# Nanobody mutants against a Marseillevirus MORN repeat-containing protein

The target is a MORN repeat-containing protein from an unclassified Marseillevirus.

Target sequence: METFLEPREWSALYLVVEQRLVERKETERWEETLNGKRVAVEETGTFSYLLGTNTRHGPFKIVEKRKHMELESFGTFFNGKLEGEFSQKKYLVSDTEGRSMCPLETMSVYKKGRRETFLLK

Starting nanobody, numbered sequentially along the chain: QVQLVESGGGLVQAGGSLRLSCAASGRTLDDYIVGWFRQAPGKEREIVGAIRWSSGSTYYADSVRGRVTISRDYAQNTVYLQMNSLKPEDTAVYYCAAGIFPPLLPSDLESQADYWGQGTQVTVSS

Predicted structure:
Amino acid sequence: METFLEPREWSALYLVVEQRLVERKETERWEETLNGKRVAVEETGTFSYLLGTNTRHGPFKIVEKRKHMELESFGTFFNGKLEGEFSQKKYLVSDTEGRSMCPLETMSVYKKGRRETFLLK
Amino acid sequence: QVQLVESGGGLVQAGGSLRLSCAASGRTLDDYIVGWFRQAPGKEREIVGAIRWSSGSTYYADSVRGRVTISRDYAQNTVYLQMNSLKPEDTAVYYCAAGIFPPLLPSDLESQADYWGQGTQVTVSS
């Protein structure tokens, strides 16, 4: 009697150990030029990482802010590559009324970091 | 599938100018961001700048801001990198790359690119 775990039990334990994720929040600011005008951009991403690595794996959310637009993006990384549904909500922003109530919505489907489909909603 | 081919590299004296081209074939770039990258000997590859194909919005790294301009030509499906006031420190292999996913951070553009060119050497002599 030399075995403590059945092969199926060992596989289940192995899978549980490998799925730990940690969440990190990252913000970057830069400038872009559009039609000769400089535009400030701020992006804040909340990303899931494999525990003990810098590999993005699992769900994320990004908020991109520009003077007249805010963009919310949602998706999933699988081992550093976009995988599955990637959705965006685009809000117009005015100086007087702030963020619009009805965003333009889009959805894409990615496989191993490549976009397979794109839909307007 | 997209194929990217850089051209326009070469030897130029410090203070000079050079225009690099990145010609795309296969698909239109309608949803793409095209970035320019460079890698100097013994250094990590770094972004120079990028252009959103559809809008024409451009981004430039601080190290080259004011000295480079990125533009595109719809008819030729080509992105250009105009470099002025070149310095010996600009000596590198220059690459173009294209990716659909907009950069979350400038450093992420490189990891999200789907297609890369072969590179073109730029050498700036003193």

Nothing here is measured in a laboratory: every structure and every outcome is a computed prediction.

1. The starting nanobody is our template, and the first mutant has glycine in place of Pro106, a CDR3 residue resting against target Glu28 and Trp30. If this change goes ahead, the template is predicted to be much the better binder. The mutant cannot be placed reliably on the target. Glycine probably costs both the ring's contact surface and its restraint on the loop.

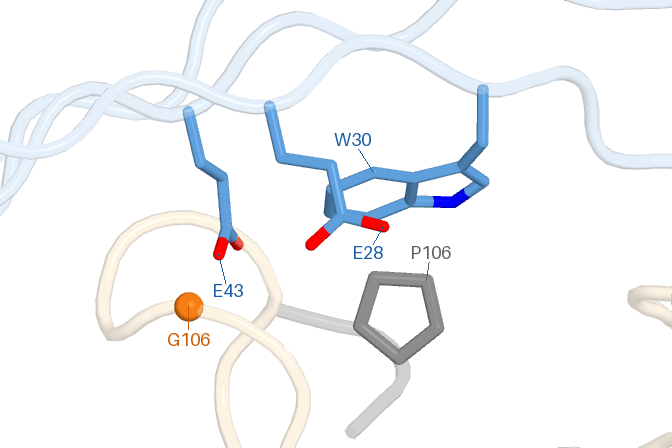
Glycine in place of Pro106, overlaid on the template's pose near target Glu28, Trp30 and Glu43, with the old side chain gray, the new residue orange and target residues blue. The close-ups each come from a single predicted structure, whose polar contacts are dashed; the discussion ignores those that don't recur across predictions.

2. Next door we have arginine in place of Leu105, which leans on target Glu28. Taken on its own, this change is predicted to favor binding, and the mutant becomes the template. Arg105 forms salt bridges with target Glu26, Glu28 and Glu43, hydrogen-bonds to the backbone of Glu26 and Glu43, and lies against Trp30. A long cation suits these acidic strands, apparently enough to offset the nearness of target Arg56.

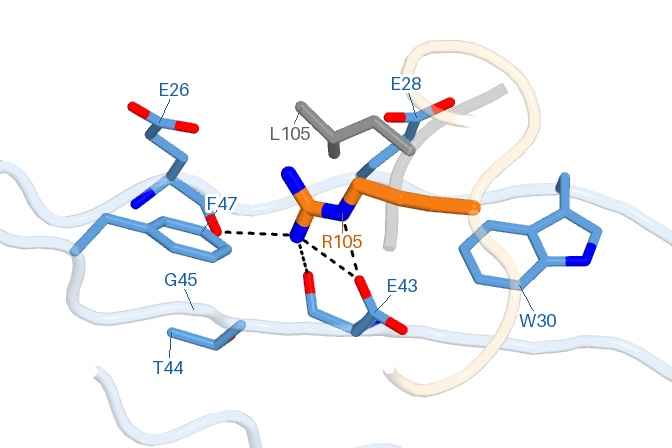
Arginine in place of Leu105, with target Glu26, Glu28, Trp30 and Glu43.

3. This mutant has arginine in place of Tyr59 in CDR2 and leucine in place of Phe101 in CDR3. The tyrosine lies against target Trp30, while the phenylalanine only grazes target Leu82. Applied to the template, the pair is expected to disfavor binding. Arg59 keeps the Trp30 contact and gains a salt bridge to target Glu28, and Leu101 stays marginal. Binder Ser57 and Ile100 lose their hold on target Leu34 and Arg115, respectively, but neither change can be singled out.

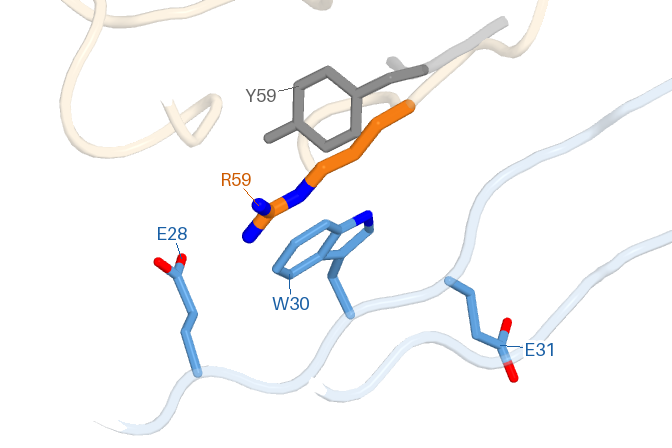
Arginine in place of Tyr59, with target Glu28, Trp30 and Glu31.

4. Now we put leucine in place of Arg105, which bridges the target's glutamates, and alanine in place of Ser107, which hydrogen-bonds to target Glu28. If these changes go ahead, the template should remain the better binder, according to the prediction. Leu105 retains only target Trp30, and Ala107 scarcely reaches Glu28. Losing the arginine's network is a likely cause, as the second mutant suggests, though the serine may count too.

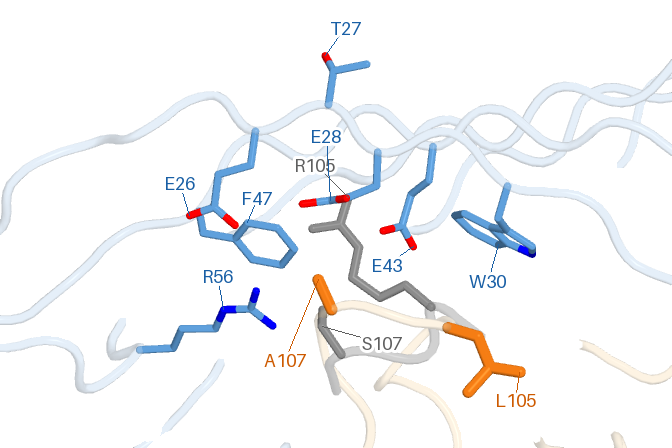
Leucine in place of Arg105 and alanine in place of Ser107, with target Glu26, Glu28, Trp30 and Glu43.

5. Here we have glutamate in place of Tyr59, the neighbor of target Trp30, and arginine in place of Ser107, the partner of target Glu28. Taken as a pair, they are predicted to disfavor binding strongly. Glu59 hydrogen-bonds to Trp30 but sits close to target Glu32. Arg107 makes a salt bridge with Glu28, while binder Arg105 loses its bonds to the target backbone and Pro106 leaves Trp30. Charge repulsion and a disturbed CDR3 could both contribute.

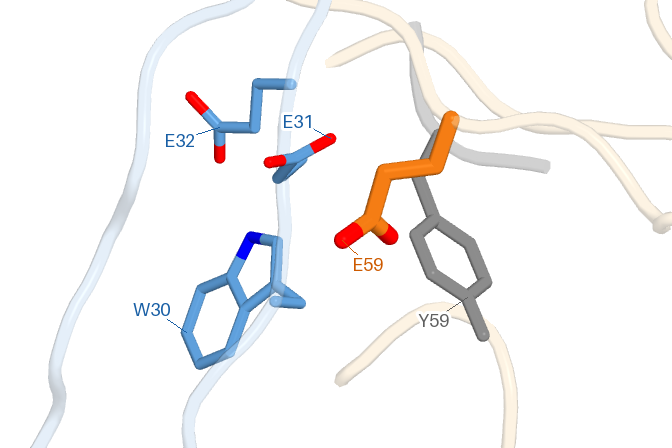
Glutamate in place of Tyr59, with target Trp30, Glu31 and Glu32.

6. This mutant has phenylalanine in place of Asp31 in CDR1 and glycine in place of Ile100 in CDR3. Both old residues touch target Arg115, the aspartate through a salt bridge. Applied to the template, the pair is computed to favor binding, and we carry both forward. Phe31 lies against target Arg115 and Phe118, the Gly100 backbone hydrogen-bonds to target Tyr110, and binder Phe101 settles against target Phe86. Removing a side chain may let the loop approach more closely, though the credit belongs to the pair.

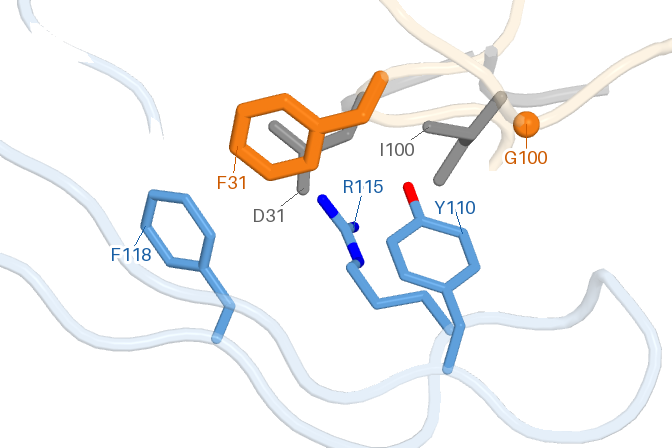
Glycine in place of Ile100 and phenylalanine in place of Asp31, with target Tyr110, Arg115 and Phe118.

7. Next come aspartate in place of Ser55, a CDR2 residue brushing target Leu34, and glutamine in place of Phe101, now nestled among target Phe60, Ile62, Phe77, Leu82 and Phe86. If these changes go ahead, the template is predicted to be outperformed, so the mutant replaces it. Asp55 rests on Leu34. Gln101 lies along target Lys81 and Leu82 and hydrogen-bonds to the backbone of Gly80 and Leu82, while binder Pro102 and Pro103 gain contact with target Tyr110 and Phe47, respectively. An amide plausibly suits that loop's available backbone, but its contribution is not isolated.

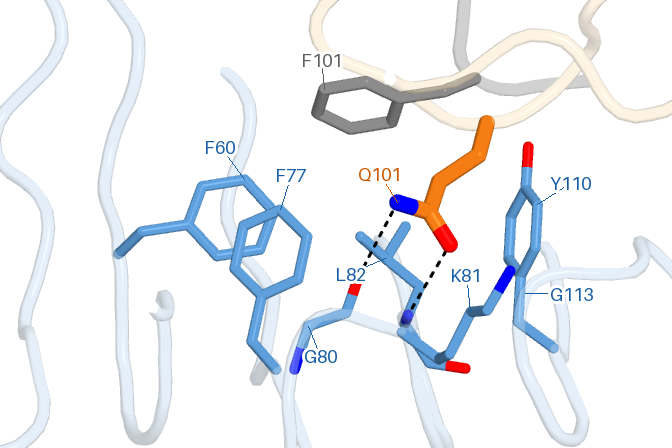
Glutamine in place of Phe101, with target Phe60, Phe77, Gly80, Lys81 and Leu82.

8. We return to arginine in place of Tyr59, which still lies against target Trp30. Taken on its own, the change appears binding-neutral in the prediction, and the tyrosine stays. Arg59 only skims target Trp30, Glu31 and Glu32, while binder Pro106 regains target Glu28. Perhaps the acidic surroundings compensate for the lost ring contact.

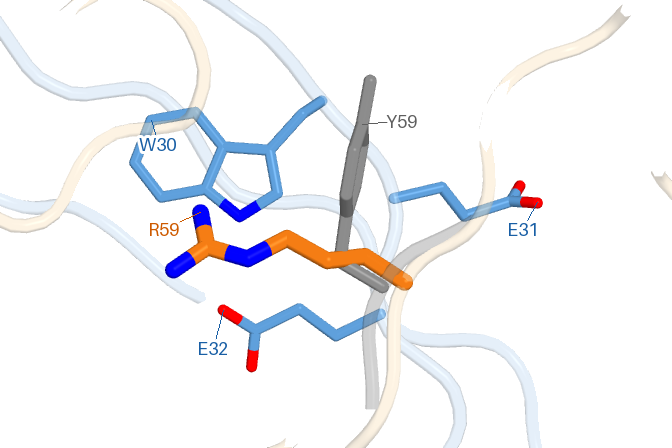
Arginine in place of Tyr59, with target Trp30, Glu31 and Glu32.

9. This mutant has valine in place of Asp55, which rests on target Leu34. Applied to the template, it is predicted to be binding-neutral, so we keep aspartate. Valine makes the same contact, although binder Arg105 and Ser107 lose hydrogen bonds involving backbone atoms. Position 55 does not seem to need a charge.

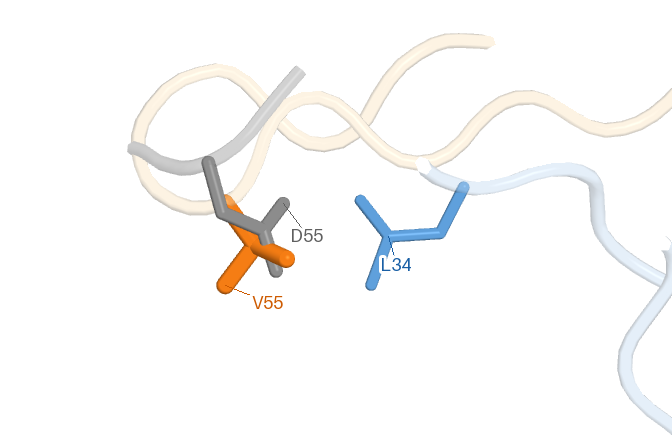
Valine in place of Asp55, with target Leu34.

10. In CDR3 we try isoleucine in place of Tyr115, which hydrogen-bonds to target Arg114. If this goes ahead, the template is expected to be roughly matched as a binder, and we leave it unchanged. Ile115 has no lasting contact with the target, so the tyrosine's hydrogen bond probably contributes little.

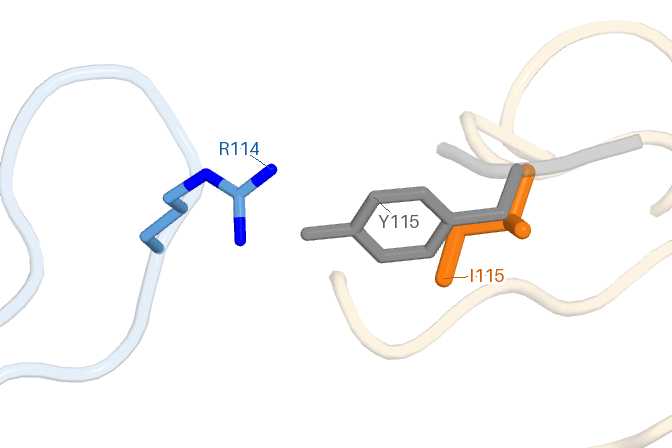
Isoleucine in place of Tyr115, with target Arg114.

11. In CDR2 we put proline in place of Gly56 and threonine in place of Ser57. The glycine grazes target Thr33 and Leu34, and the serine hydrogen-bonds to target Glu32 and touches Leu34. Taken together, the changes are predicted to disfavor binding. Pro56 remains peripheral, Thr57 touches Glu32 without the hydrogen bond, and binder Asp55 leaves Leu34. A stiffer turn or the branched side chain may misalign the hydroxyl.

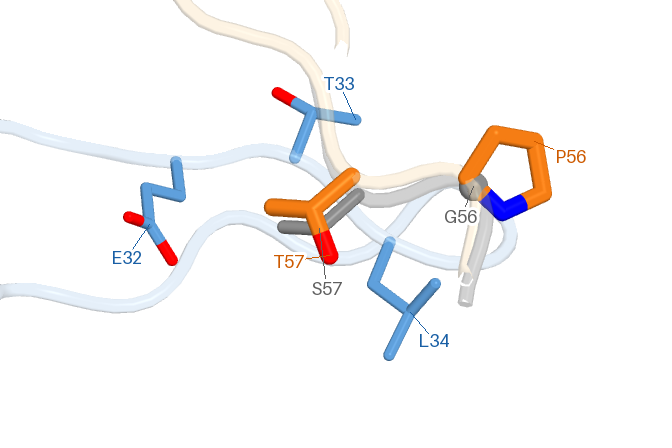
Threonine in place of Ser57 and proline in place of Gly56, with target Glu32, Thr33 and Leu34.

12. This mutant has asparagine in place of Ser107, which bonds to target Glu28 through both backbone and side chain. Applied to the template, it is modelled as disfavoring binding. Asn107 still bonds to Glu28 through its side chain, but the backbone bond is gone. Serine seems to have the size and polarity to make both.

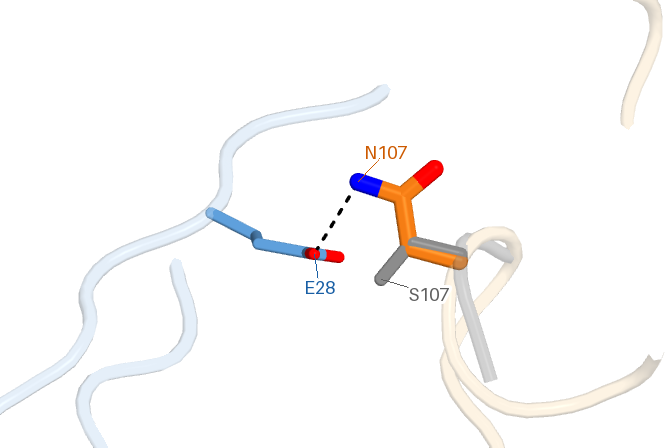
Asparagine in place of Ser107, with target Glu28.

13. Now we have just glutamate in place of Tyr59, beside target Trp30. If this goes ahead, the template is predicted to be by far the better binder. No dependable binding arrangement emerges. Since arginine is tolerated here, the likely trouble is negative charge near target Glu32 and its acidic neighbors, which could also explain the fifth mutant.

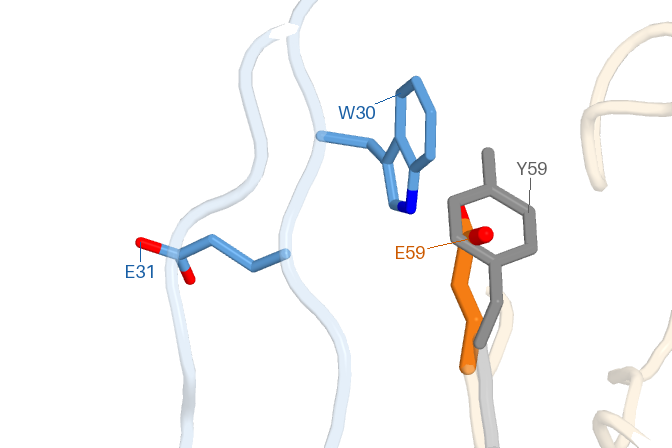
Glutamate in place of Tyr59, with target Trp30 and Glu31.

14. This mutant has tyrosine in place of Ser57, which contacts target Glu32 and Leu34, and serine in place of Thr58, which hydrogen-bonds to the backbone of target Thr33. Taken as a pair, they are computed to disfavor binding. Ser58 preserves the Thr33 bonds. Tyr57 lies across Glu32 and Leu34 without a hydrogen bond, and binder Asp55 loses Leu34. The missing Glu32 bond is a suspect, as in the eleventh mutant, though neither isolates it.

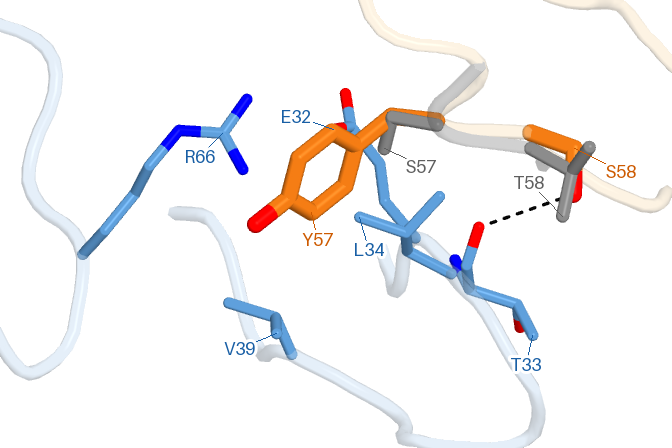
Tyrosine in place of Ser57 and serine in place of Thr58, with target Glu32, Thr33 and Leu34.

15. Next are phenylalanine in place of Gly100, whose backbone bonds to target Tyr110, and tyrosine in place of Gln101, which bonds to the backbone of target Gly80 and Leu82. Applied to the template, the pair is predicted to disfavor binding severely. Phe100 touches target Tyr110 and Arg115 but loses the hydrogen bond, and Tyr101 finds no stable partner. Binder Pro102 and Pro103 lose contacts too, suggesting that the added bulk displaces the loop.

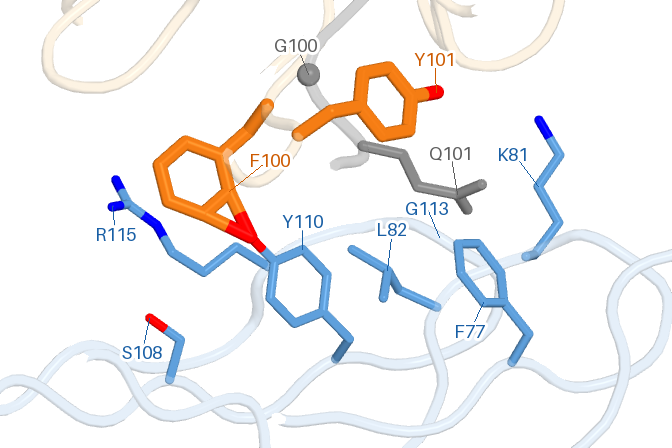
Tyrosine in place of Gln101 and phenylalanine in place of Gly100, with target Lys81, Leu82, Tyr110 and Arg115.

16. Here we have threonine in place of Pro103, which sits against target Phe47 and Ile62. If this goes ahead, the template is expected to be outperformed, and we adopt the mutant. Thr103 hydrogen-bonds to target Glu43. Binder Leu104 reaches target Glu32, Pro106 regains target Glu28, and Gln112 replaces Gln101 in bonding to the target's Gly80 backbone, while binder Asp55 leaves target Leu34. The hydroxyl probably helps directly, and removing the proline may let the loop resettle.

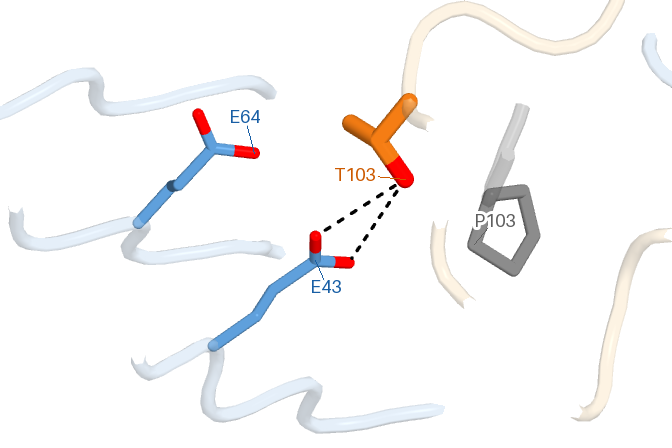
Threonine in place of Pro103, with the old binder overlaid on the new pose, near target Glu43 and Glu64.

17. This mutant has tyrosine in place of Asp114, which forms a salt bridge with target Lys81, and tryptophan in place of Tyr115, which lies against target Arg114. Taken together, they are predicted to disfavor binding. Tyr114 touches target Lys81 and Gly113 and bonds to the Gly80 backbone, while Trp115 keeps the Arg114 contact. The lost salt bridge is a plausible cause, but the tryptophan cannot be excluded.

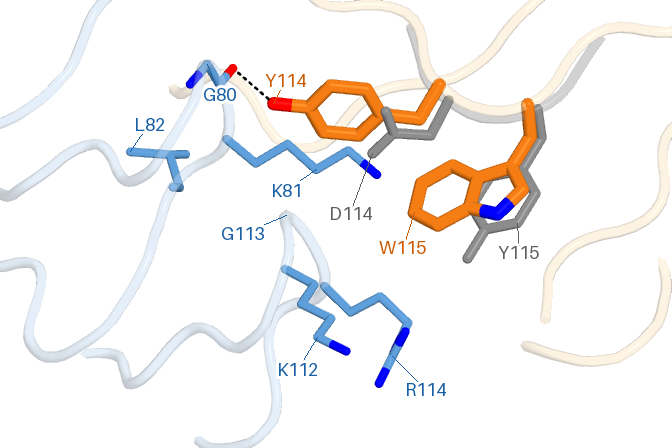
Tyrosine in place of Asp114 and tryptophan in place of Tyr115, with target Gly80, Lys81, Gly113 and Arg114.

The best design is the sixteenth mutant, carrying Phe31, Asp55, Gly100, Gln101, Thr103 and Arg105. It has a confidently modelled interface and is predicted to bind far better than the starting nanobody.

Final sequence: QVQLVESGGGLVQAGGSLRLSCAASGRTLDFYIVGWFRQAPGKEREIVGAIRWSDGSTYYADSVRGRVTISRDYAQNTVYLQMNSLKPEDTAVYYCAAGGQPTLRPSDLESQADYWGQGTQVTVSS

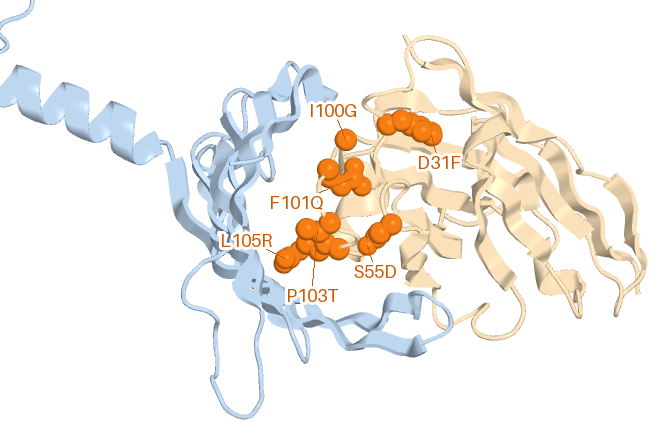
The final complex, with the target pale blue, the binder pale orange and side chains that differ from the start as orange spheres.

The predictions favor a binder that meets the target's acidic strands with positive charge and small hydrogen-bond donors. In CDR3, that means arginine at 105 among target Glu26, Glu28 and Glu43, threonine at 103 against Glu43, and serine at 107 against Glu28, with proline at 106 resting on target Trp30. In CDR2, they favor keeping Ser57 bonded to target Glu32 and the backbone of 58 paired with target Thr33, with tyrosine or arginine at 59.

Elsewhere, the favored design has glycine at 100 beside target Tyr110 and glutamine at 101, although both arrive in paired changes and Gln101, like Phe31 and Asp55, is not a prominent final contact. Its Asp108 and Asp114 pair with target Arg56 and Lys81. Binder positions 55 and 115 look tolerant. The predictions argue most strongly against glutamate at 59, glycine at 106, and aromatic rings at 100 and 101 together.